# Fitting a minibinder to a bacterial leucine-rich repeat protein

A phenylalanine stood next to last in the target sequence, offering its aromatic ring beside a short strand and a histidine-rich loop. The target was a leucine-rich repeat domain-containing protein from Bacteroides thetaiotaomicron, possibly a single domain of it, and the binder was a miniprotein of 69 residues. All structures and binding outcomes here came from computation rather than measurement.

Target sequence: MDIPGSVTDLGKNTEVSTSQYEGWVFENCTNLSTITLHEGLKKLYVSTFSRCGVVSINIPTTVTDIPDYAFQECQNLERVTWHNGITQIGEAAFLRCRSLKAITIPTGVTVLRNNLFDECANLQYVTLHHNITEIQVRAFT

Starting binder: MKRKIYKYELVDSDGNVVDEVTAEEVSDKIVLISYGGKILHVEIPVDEYLEFLKKVFKKYKLVLVEVEE

Co-folded model of the target and the binder:
Amino acid sequence: MDIPGSVTDLGKNTEVSTSQYEGWVFENCTNLSTITLHEGLKKLYVSTFSRCGVVSINIPTTVTDIPDYAFQECQNLERVTWHNGITQIGEAAFLRCRSLKAITIPTGVTVLRNNLFDECANLQYVTLHHNITEIQVRAFT
Amino acid sequence: MKRKIYKYELVDSDGNVVDEVTAEEVSDKIVLISYGGKILHVEIPVDEYLEFLKKVFKKYKLVLVEVEE
């Protein structure tokens, strides 16, 4: 797996190799506004981008699981571009994404888990598909 | 097409009203559901949305309390 060549500032932790990443590489990178994830990326880990300063993120088609807390407190995140091959979105994956205004749930996701968009104060529109079977506690508080 | 707005209360096993959900029939294939202060845009046949709500909110009883035209 490759670190995106467009990454110019990861804050204080810019030297971490994603080939050795085990779930904490970009946590607290509040000054990181852009990151490119390449199609070779297979896996994100718990809290990969927690408290990250990214404005937008593009999820590669090779990633099918968004883990727990992956984008927790990404307060500048305005846009998530992803694909219908995603089958799992973890608990609180977008907790306190205060700049997120709209999102489309991948057609492969059937459960909206606990706290998924909790405290997303500006989120107004969520596009769902009819195969959703459960909306869990505080998914949209 | 005439659009109707249905308001349901979510009632728990103790008989308490704990939340509400509204459904607006936009077309034969699209229902807008208001829940938790969000608009949930669902592409679903208008004759199937109630079964969808019952499935999604299966912990509760849905009680129709209002219809607006």
């Amino acid at each position: 797996m490759d670190i995106p060549g467009s990454v110019t500032d990861l804050g204080k932790n810019t030297e971490v190799s994603t080939s050795q990443y085990e779930g904490w590489v970009f946590e607290n990178c509040t000054n990181l506004s852009t990151i490119t994830l390449h199609e070779g990326l297979k896996k994100l880990y718990v809290s990969t981008f927690s408290r990250c300063g990214v404005v937008s993120i593009n999820i590669p088609t090779t990633v099918t699981d968004i883990p727990d807390y992956a984008f927790q407190e990404c307060q500048n995140l305005e846009r998530v571009t992803w694909h219908n091959g995603i089958t799992q979105i973890g608990e609180a994956a977008f907790l306190r994404c205060r700049s997120l205004k709209a999102i489309t749930i991948p057609t492969g996701v059937t459960v909206l888990r606990n706290n998924l968009f909790d405290e997303c104060a500006n989120l107004q529109y969520v596009t769902l598909h009819h195969n959703i079977t459960e909306i869990q506690v505080r998914a949209f508080t | 097409m005439k659009r109707k707005i249905y308001k349901y209360e979510l009632v728990d096993s103790d008989g308490n009203v704990v939340d509400e959900v509204t459904a607006e029939e936009v077309s034969d294939k699209i229902v807008l559901i208001s829940y938790g202060g969000k608009i949930l845009h669902v592409e679903i046949p208008v004759d199937e949305y109630l079964e969808f709500l019952k499935k999604v909110f299966k912990k509760y009883k849905l009680v129709l309390v209002e219809v607006e035209e």

Below, residues numbered 120 and above belong to the target, and lower numbers to the binder. The binder's fourth strand lay along the target's strand, with Ile39 and His41 hydrogen bonding backbone to backbone across Gln124, Val126 and Leu128. Tyr35, Lys38 and Leu40 gathered around the target's phenylalanine, Phe140, while the binder's helix met the loop from His130 to Ile135. Each mutant was built on the running best and compared with it, beginning with this design.

## L40V, I44L and V56E

Predicted binding was weaker, and the edits were dropped. Strand residue Leu40 had rested against Val126, Leu128 and Phe140, loop residue Ile44 against His130, and helix residue Val56 against Ile132, Thr133 and Ile135. The mutant could not be placed reliably on the target. A carboxylate between isoleucines was a plausible liability, as was a shorter side chain at 40, but neither was tested alone.

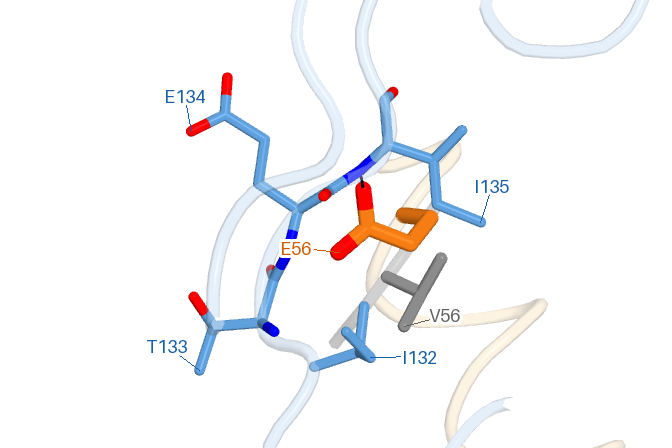
V56E beside target Ile132, Thr133, Glu134 and Ile135, with the old side chain gray, the new one orange and target residues blue. The close-ups each come from a single predicted structure, whose polar contacts are dashed; the text follows the consensus of the predictions, so the two can differ.

## K55M

Predicted affinity was about the same, so Lys55 stayed. On the helix, methionine leaned against Thr133 as lysine had. That contact apparently needed only a long aliphatic stem, with or without a charge.

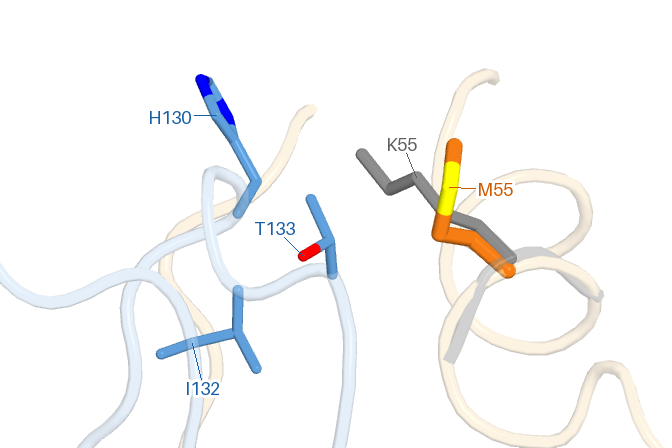
K55M near target His130, Ile132 and Thr133.

## I44V

This mutant was level with the running best by the score and was not kept. Valine, shorter by a carbon, still reached His130 from the binder's loop, suggesting that isoleucine's extra length added little.

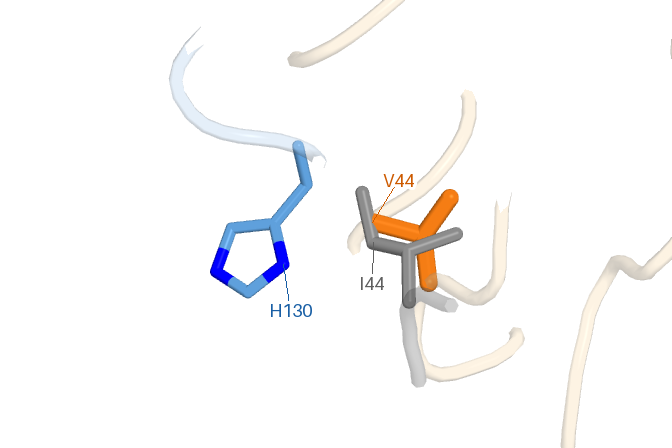
I44V next to target His130.

## K38F

This edit was expected to hurt, and it was discarded. From the fourth strand, Lys38 had hydrogen bonded to the backbone of Cys120 and Leu123 while lying against Leu123 and Phe140. With phenylalanine, no dependable binding arrangement emerged. Lysine probably suited the spot because it combines a greasy stem with a tip that donates hydrogen bonds, which a phenyl ring cannot do.

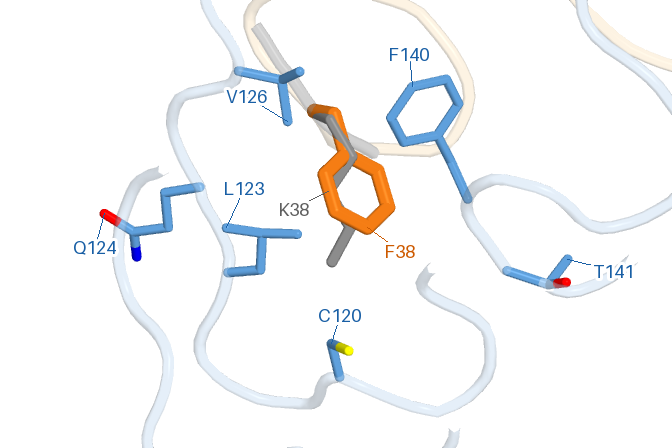
K38F among target Cys120, Leu123, Gln124, Val126, Phe140 and Thr141.

## E43I, F52M and V56A

The mutant was inferior by the score and was set aside. Loop residue Glu43 had only grazed Leu128 and His130, but on the helix Phe52 had covered His130 and Ile132, and Val56 had met Ile132, Thr133 and Ile135. The new complex was too uncertain to read. Reducing both helix side chains may have thinned the hydrophobic contact, though the edits could not be separated.

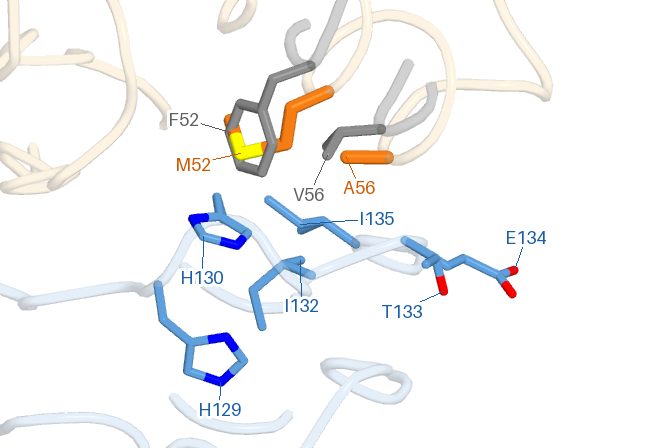
V56A and F52M facing target His129, His130 and Ile132 through Ile135.

## G36K

Predicted binding was stronger, and this mutant became the running best. Gly36, in the loop before the fourth strand, had scarcely reached Phe140. Lysine settled against both Phe140 and Thr141, so the gain likely came from putting a side chain on surface that glycine had left uncovered.

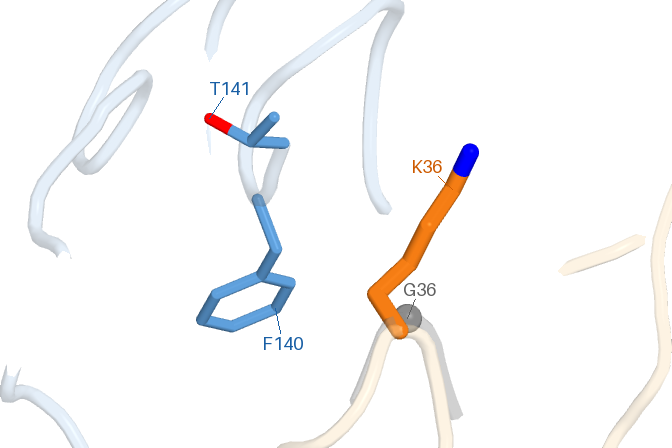
G36K beside target Phe140 and Thr141.

## K59T

The score hardly moved, and Lys59 remained. Neither residue at this loop position held a lasting contact with the target. Elsewhere, Val42 gained contact with His129, while Lys55 lost a hydrogen bond it had been making to the His130 backbone.

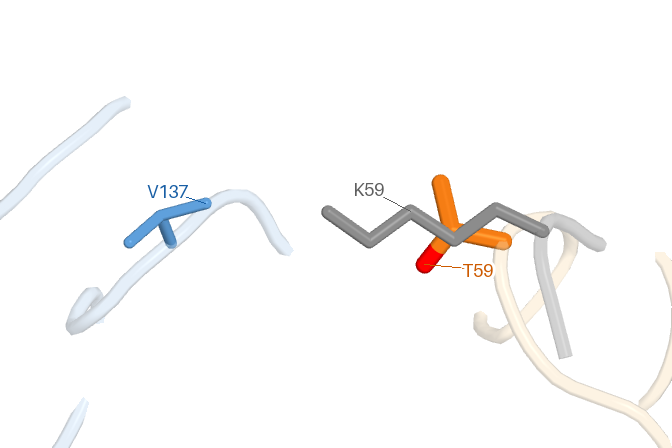
K59T with target Val137.

## H41E, E43D and K61E

Predicted affinity was higher, and all three edits were carried forward. Glu41 preserved histidine's backbone pairing with Val126 and Leu128. Asp43 gave up glutamate's faint touch on Leu128 and His130, and position 61, in the fifth strand, stayed clear of the target. Phe57 newly met Ile135, but the contacts at the edited positions did not explain the gain.

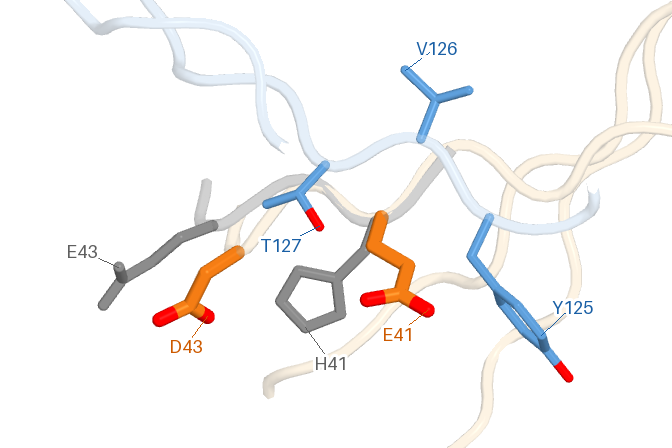
H41E and E43D, with target Tyr125, Val126 and Thr127.

## I30L, Y49S and K55R

This combination was superior by the score and became the running best. Positions 30, in the third strand, and 49, on the helix, had no regular target contact before or after. Arg55 kept lysine's contact with Thr133 and its hydrogen bond to the His130 backbone, and added a bond to the Ile132 backbone, although Phe57 left Ile135. Arginine's broad guanidinium group can bridge neighbouring carbonyls, making it a likely but unproven contributor.

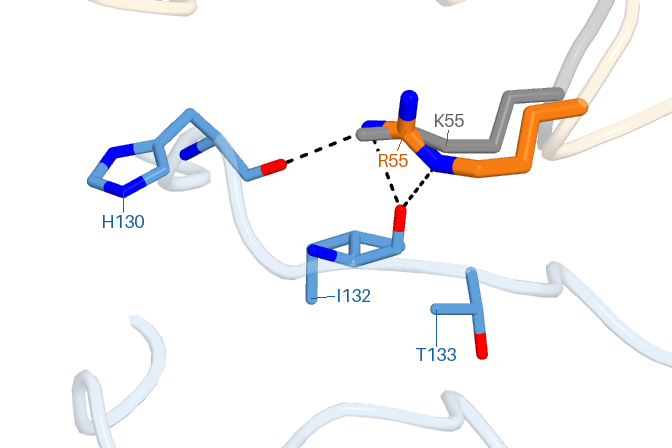
K55R against target His130, Ile132 and Thr133.

## L40V, E41F and F52Y

Predicted binding was far weaker, and none of these edits survived. Val40 retained Leu128 but lost leucine's reach to Val126 and Phe140. Phe41 kept the strand pairing and added contact with Tyr125. Tyr52 stayed on His130 and hydrogen bonded to the His129 backbone, but left Ile132.

Lys38 also lost its bond to Cys120, Val42 its contact with Leu128, and Val56 its contact with Thr133. The additions apparently could not offset this wider loosening, though no single edit could be blamed.

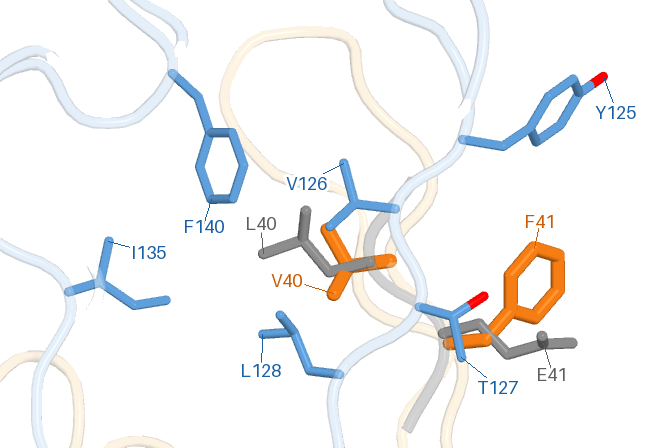
E41F and L40V near target Tyr125 through Leu128, Ile135 and Phe140.

## I39V, D43T and R55A

These edits were expected to hurt greatly and were rejected. Val39 maintained isoleucine's backbone bonds to Gln124 and Val126 and its contact with Tyr125. Thr43 brushed only Leu128, where aspartate had also brushed His130. The clearest change was at Ala55, which lost arginine's bonds to the His130 and Ile132 backbone and merely skimmed Thr133 and Glu134. Removing both stem and donor group was the likeliest cause, though it was not isolated.

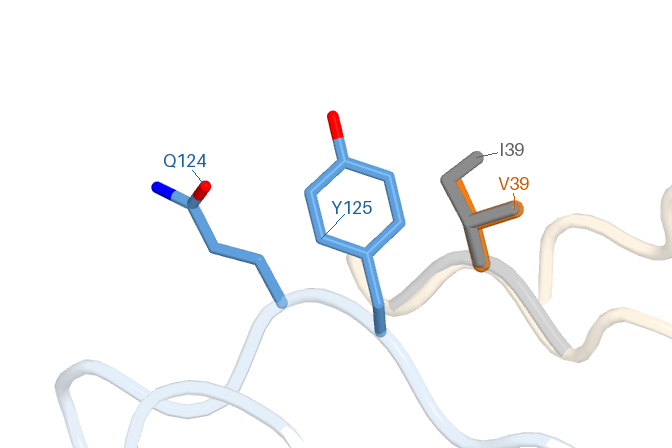
I39V beside target Gln124 and Tyr125.

## D43N

Predicted affinity was essentially unchanged, and Asp43 was retained. Aspartate had lightly touched Leu128 and His130, and asparagine lightly touched Thr127 and Leu128. Val56 lost Thr133 and Lys58 lost Glu134 without evident cost. The charge at 43 seemed to matter little in this background.

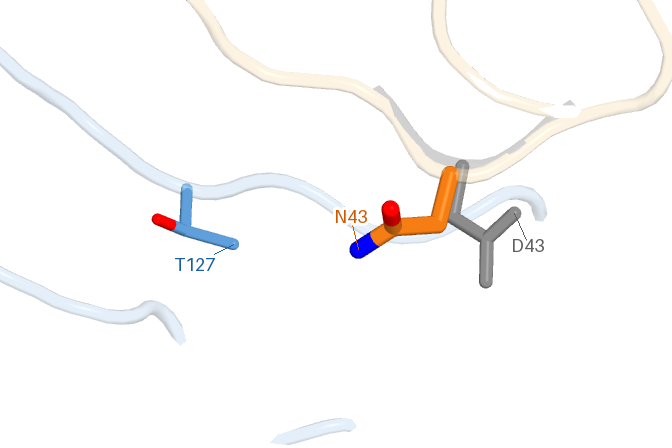
D43N with target Thr127.

## V46I

This edit was expected to help, and it joined the running best. Neither valine nor isoleucine at this helix position kept in contact with the target, yet Phe57 regained Ile135. The larger side chain may have adjusted how the helix sat, an indirect effect that the contacts could not establish.

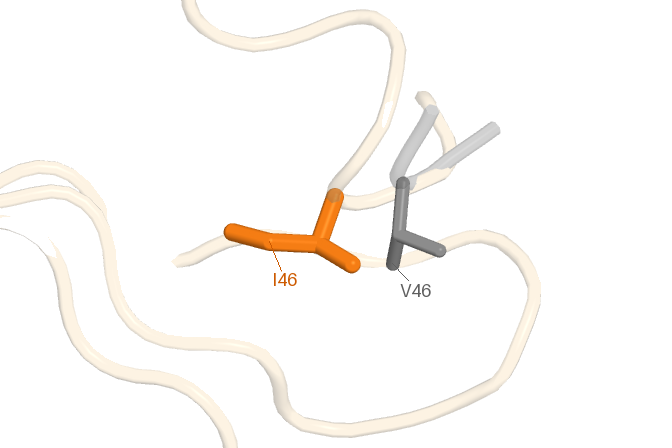
V46I, with no target residue close enough to be drawn.

## E41F, D43E and R55K

Predicted affinity was lower, so the running best stood. Phe41 again held the strand pairing and met Tyr125. Asp43 had by now formed hydrogen bonds to His130, including its backbone, and the longer Glu43 lost them. Lys55 kept Thr133 and the His130 backbone bond but not the bond to Ile132, and Ile44 slipped off His130. A poorer hold on this target loop was a reasonable, if unconfirmed, explanation.

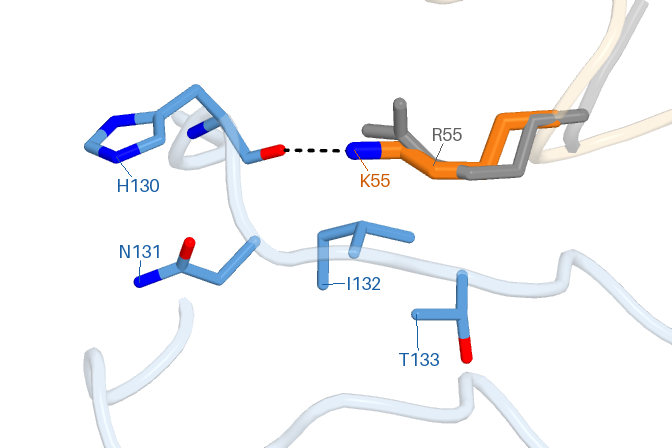
R55K near target His130, Asn131, Ile132 and Thr133.

## P45S

The two designs were comparable by the score, and Pro45 stayed. Neither proline nor serine engaged the target from this loop just before the helix. Glu41 gained a hydrogen bond to Thr127 and Val42 reached His129, a reminder that extra contacts need not raise predicted affinity.

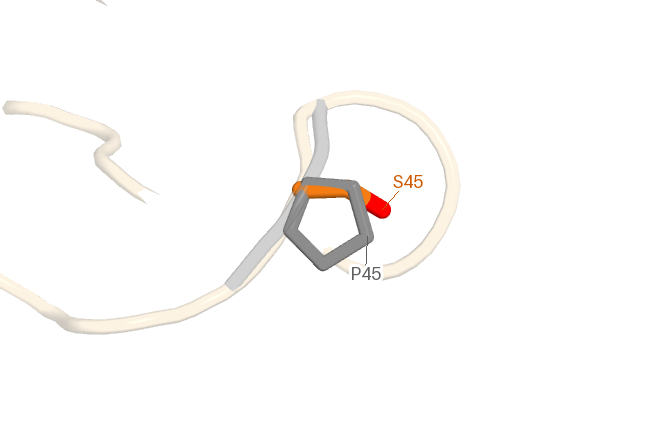
P45S, with no target residue near enough to show.

## T22I, E51D and L62V

Predicted binding was stronger, and the three edits were kept. They lay in the second strand, the helix and the fifth strand, respectively, and none had a persistent target contact before or after. Glu41 came to lie against Tyr125 and Thr127 and hydrogen bonded to Thr127, while Lys36 left Phe140 and Phe52 left His130. The binder may have settled differently, but these shifts did not clearly account for the gain.

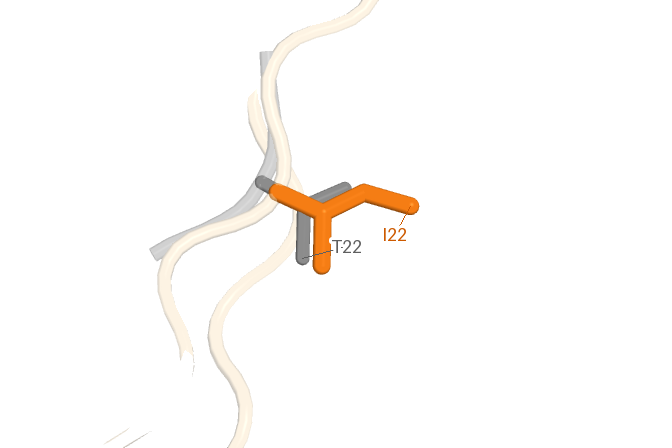
T22I, with no target residue within drawing range.

## The resulting design

This last mutant was the overall best, far superior to the start by the score, and its interface was predicted with confidence. It carried T22I, I30L, G36K, H41E, E43D, V46I, Y49S, E51D, K55R, K61E and L62V.

Final binder: MKRKIYKYELVDSDGNVVDEVIAEEVSDKLVLISYKGKILEVDIPIDESLDFLKRVFKKYEVVLVEVEE

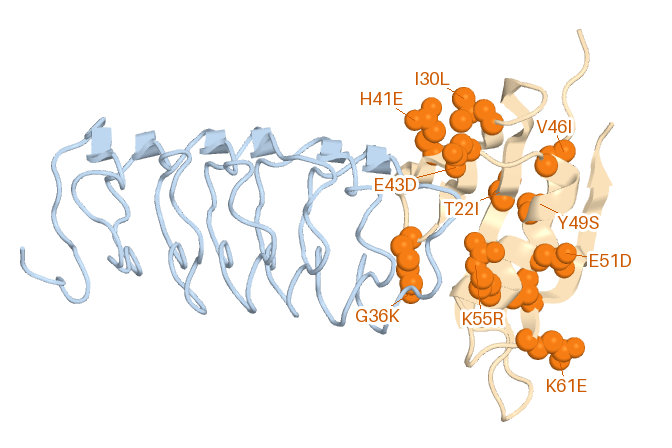
The whole final complex, with the target pale blue, the binder pale orange and side chains differing from the start as orange spheres.

## What the target wanted from a binder

The predictions favored a binder strand paired, through positions 39 and 41, with the backbone of Gln124, Val126 and Leu128. Along it, Leu40 supplied hydrophobic reach to Val126, Leu128 and Phe140, and Glu41 ultimately hydrogen bonded to Tyr125 and Thr127. Around Phe140 they favored the ring of Tyr35 and long donor side chains: Lys38 for the Cys120 and Leu123 backbone, and Lys36 for Thr141.

At the target's loop, the favored arrangement set a short polar residue at 43 and a branched aliphatic one at 44 against His130, with Arg55 bonding to the His130 and Ile132 backbone. Hydrophobic Phe52, Val56 and Phe57 covered Ile132 and Ile135, and Lys58 bonded to the Thr133 backbone.

The clearest edit to avoid was phenylalanine at 38. Valine at 40, phenylalanine at 41, methionine or tyrosine at 52, alanine at 55, and alanine or glutamate at 56 appeared only in combinations with weaker predicted binding, so each was suspect without being individually shown to hurt. Positions away from the target also deserved attention, since V46I alone raised predicted affinity.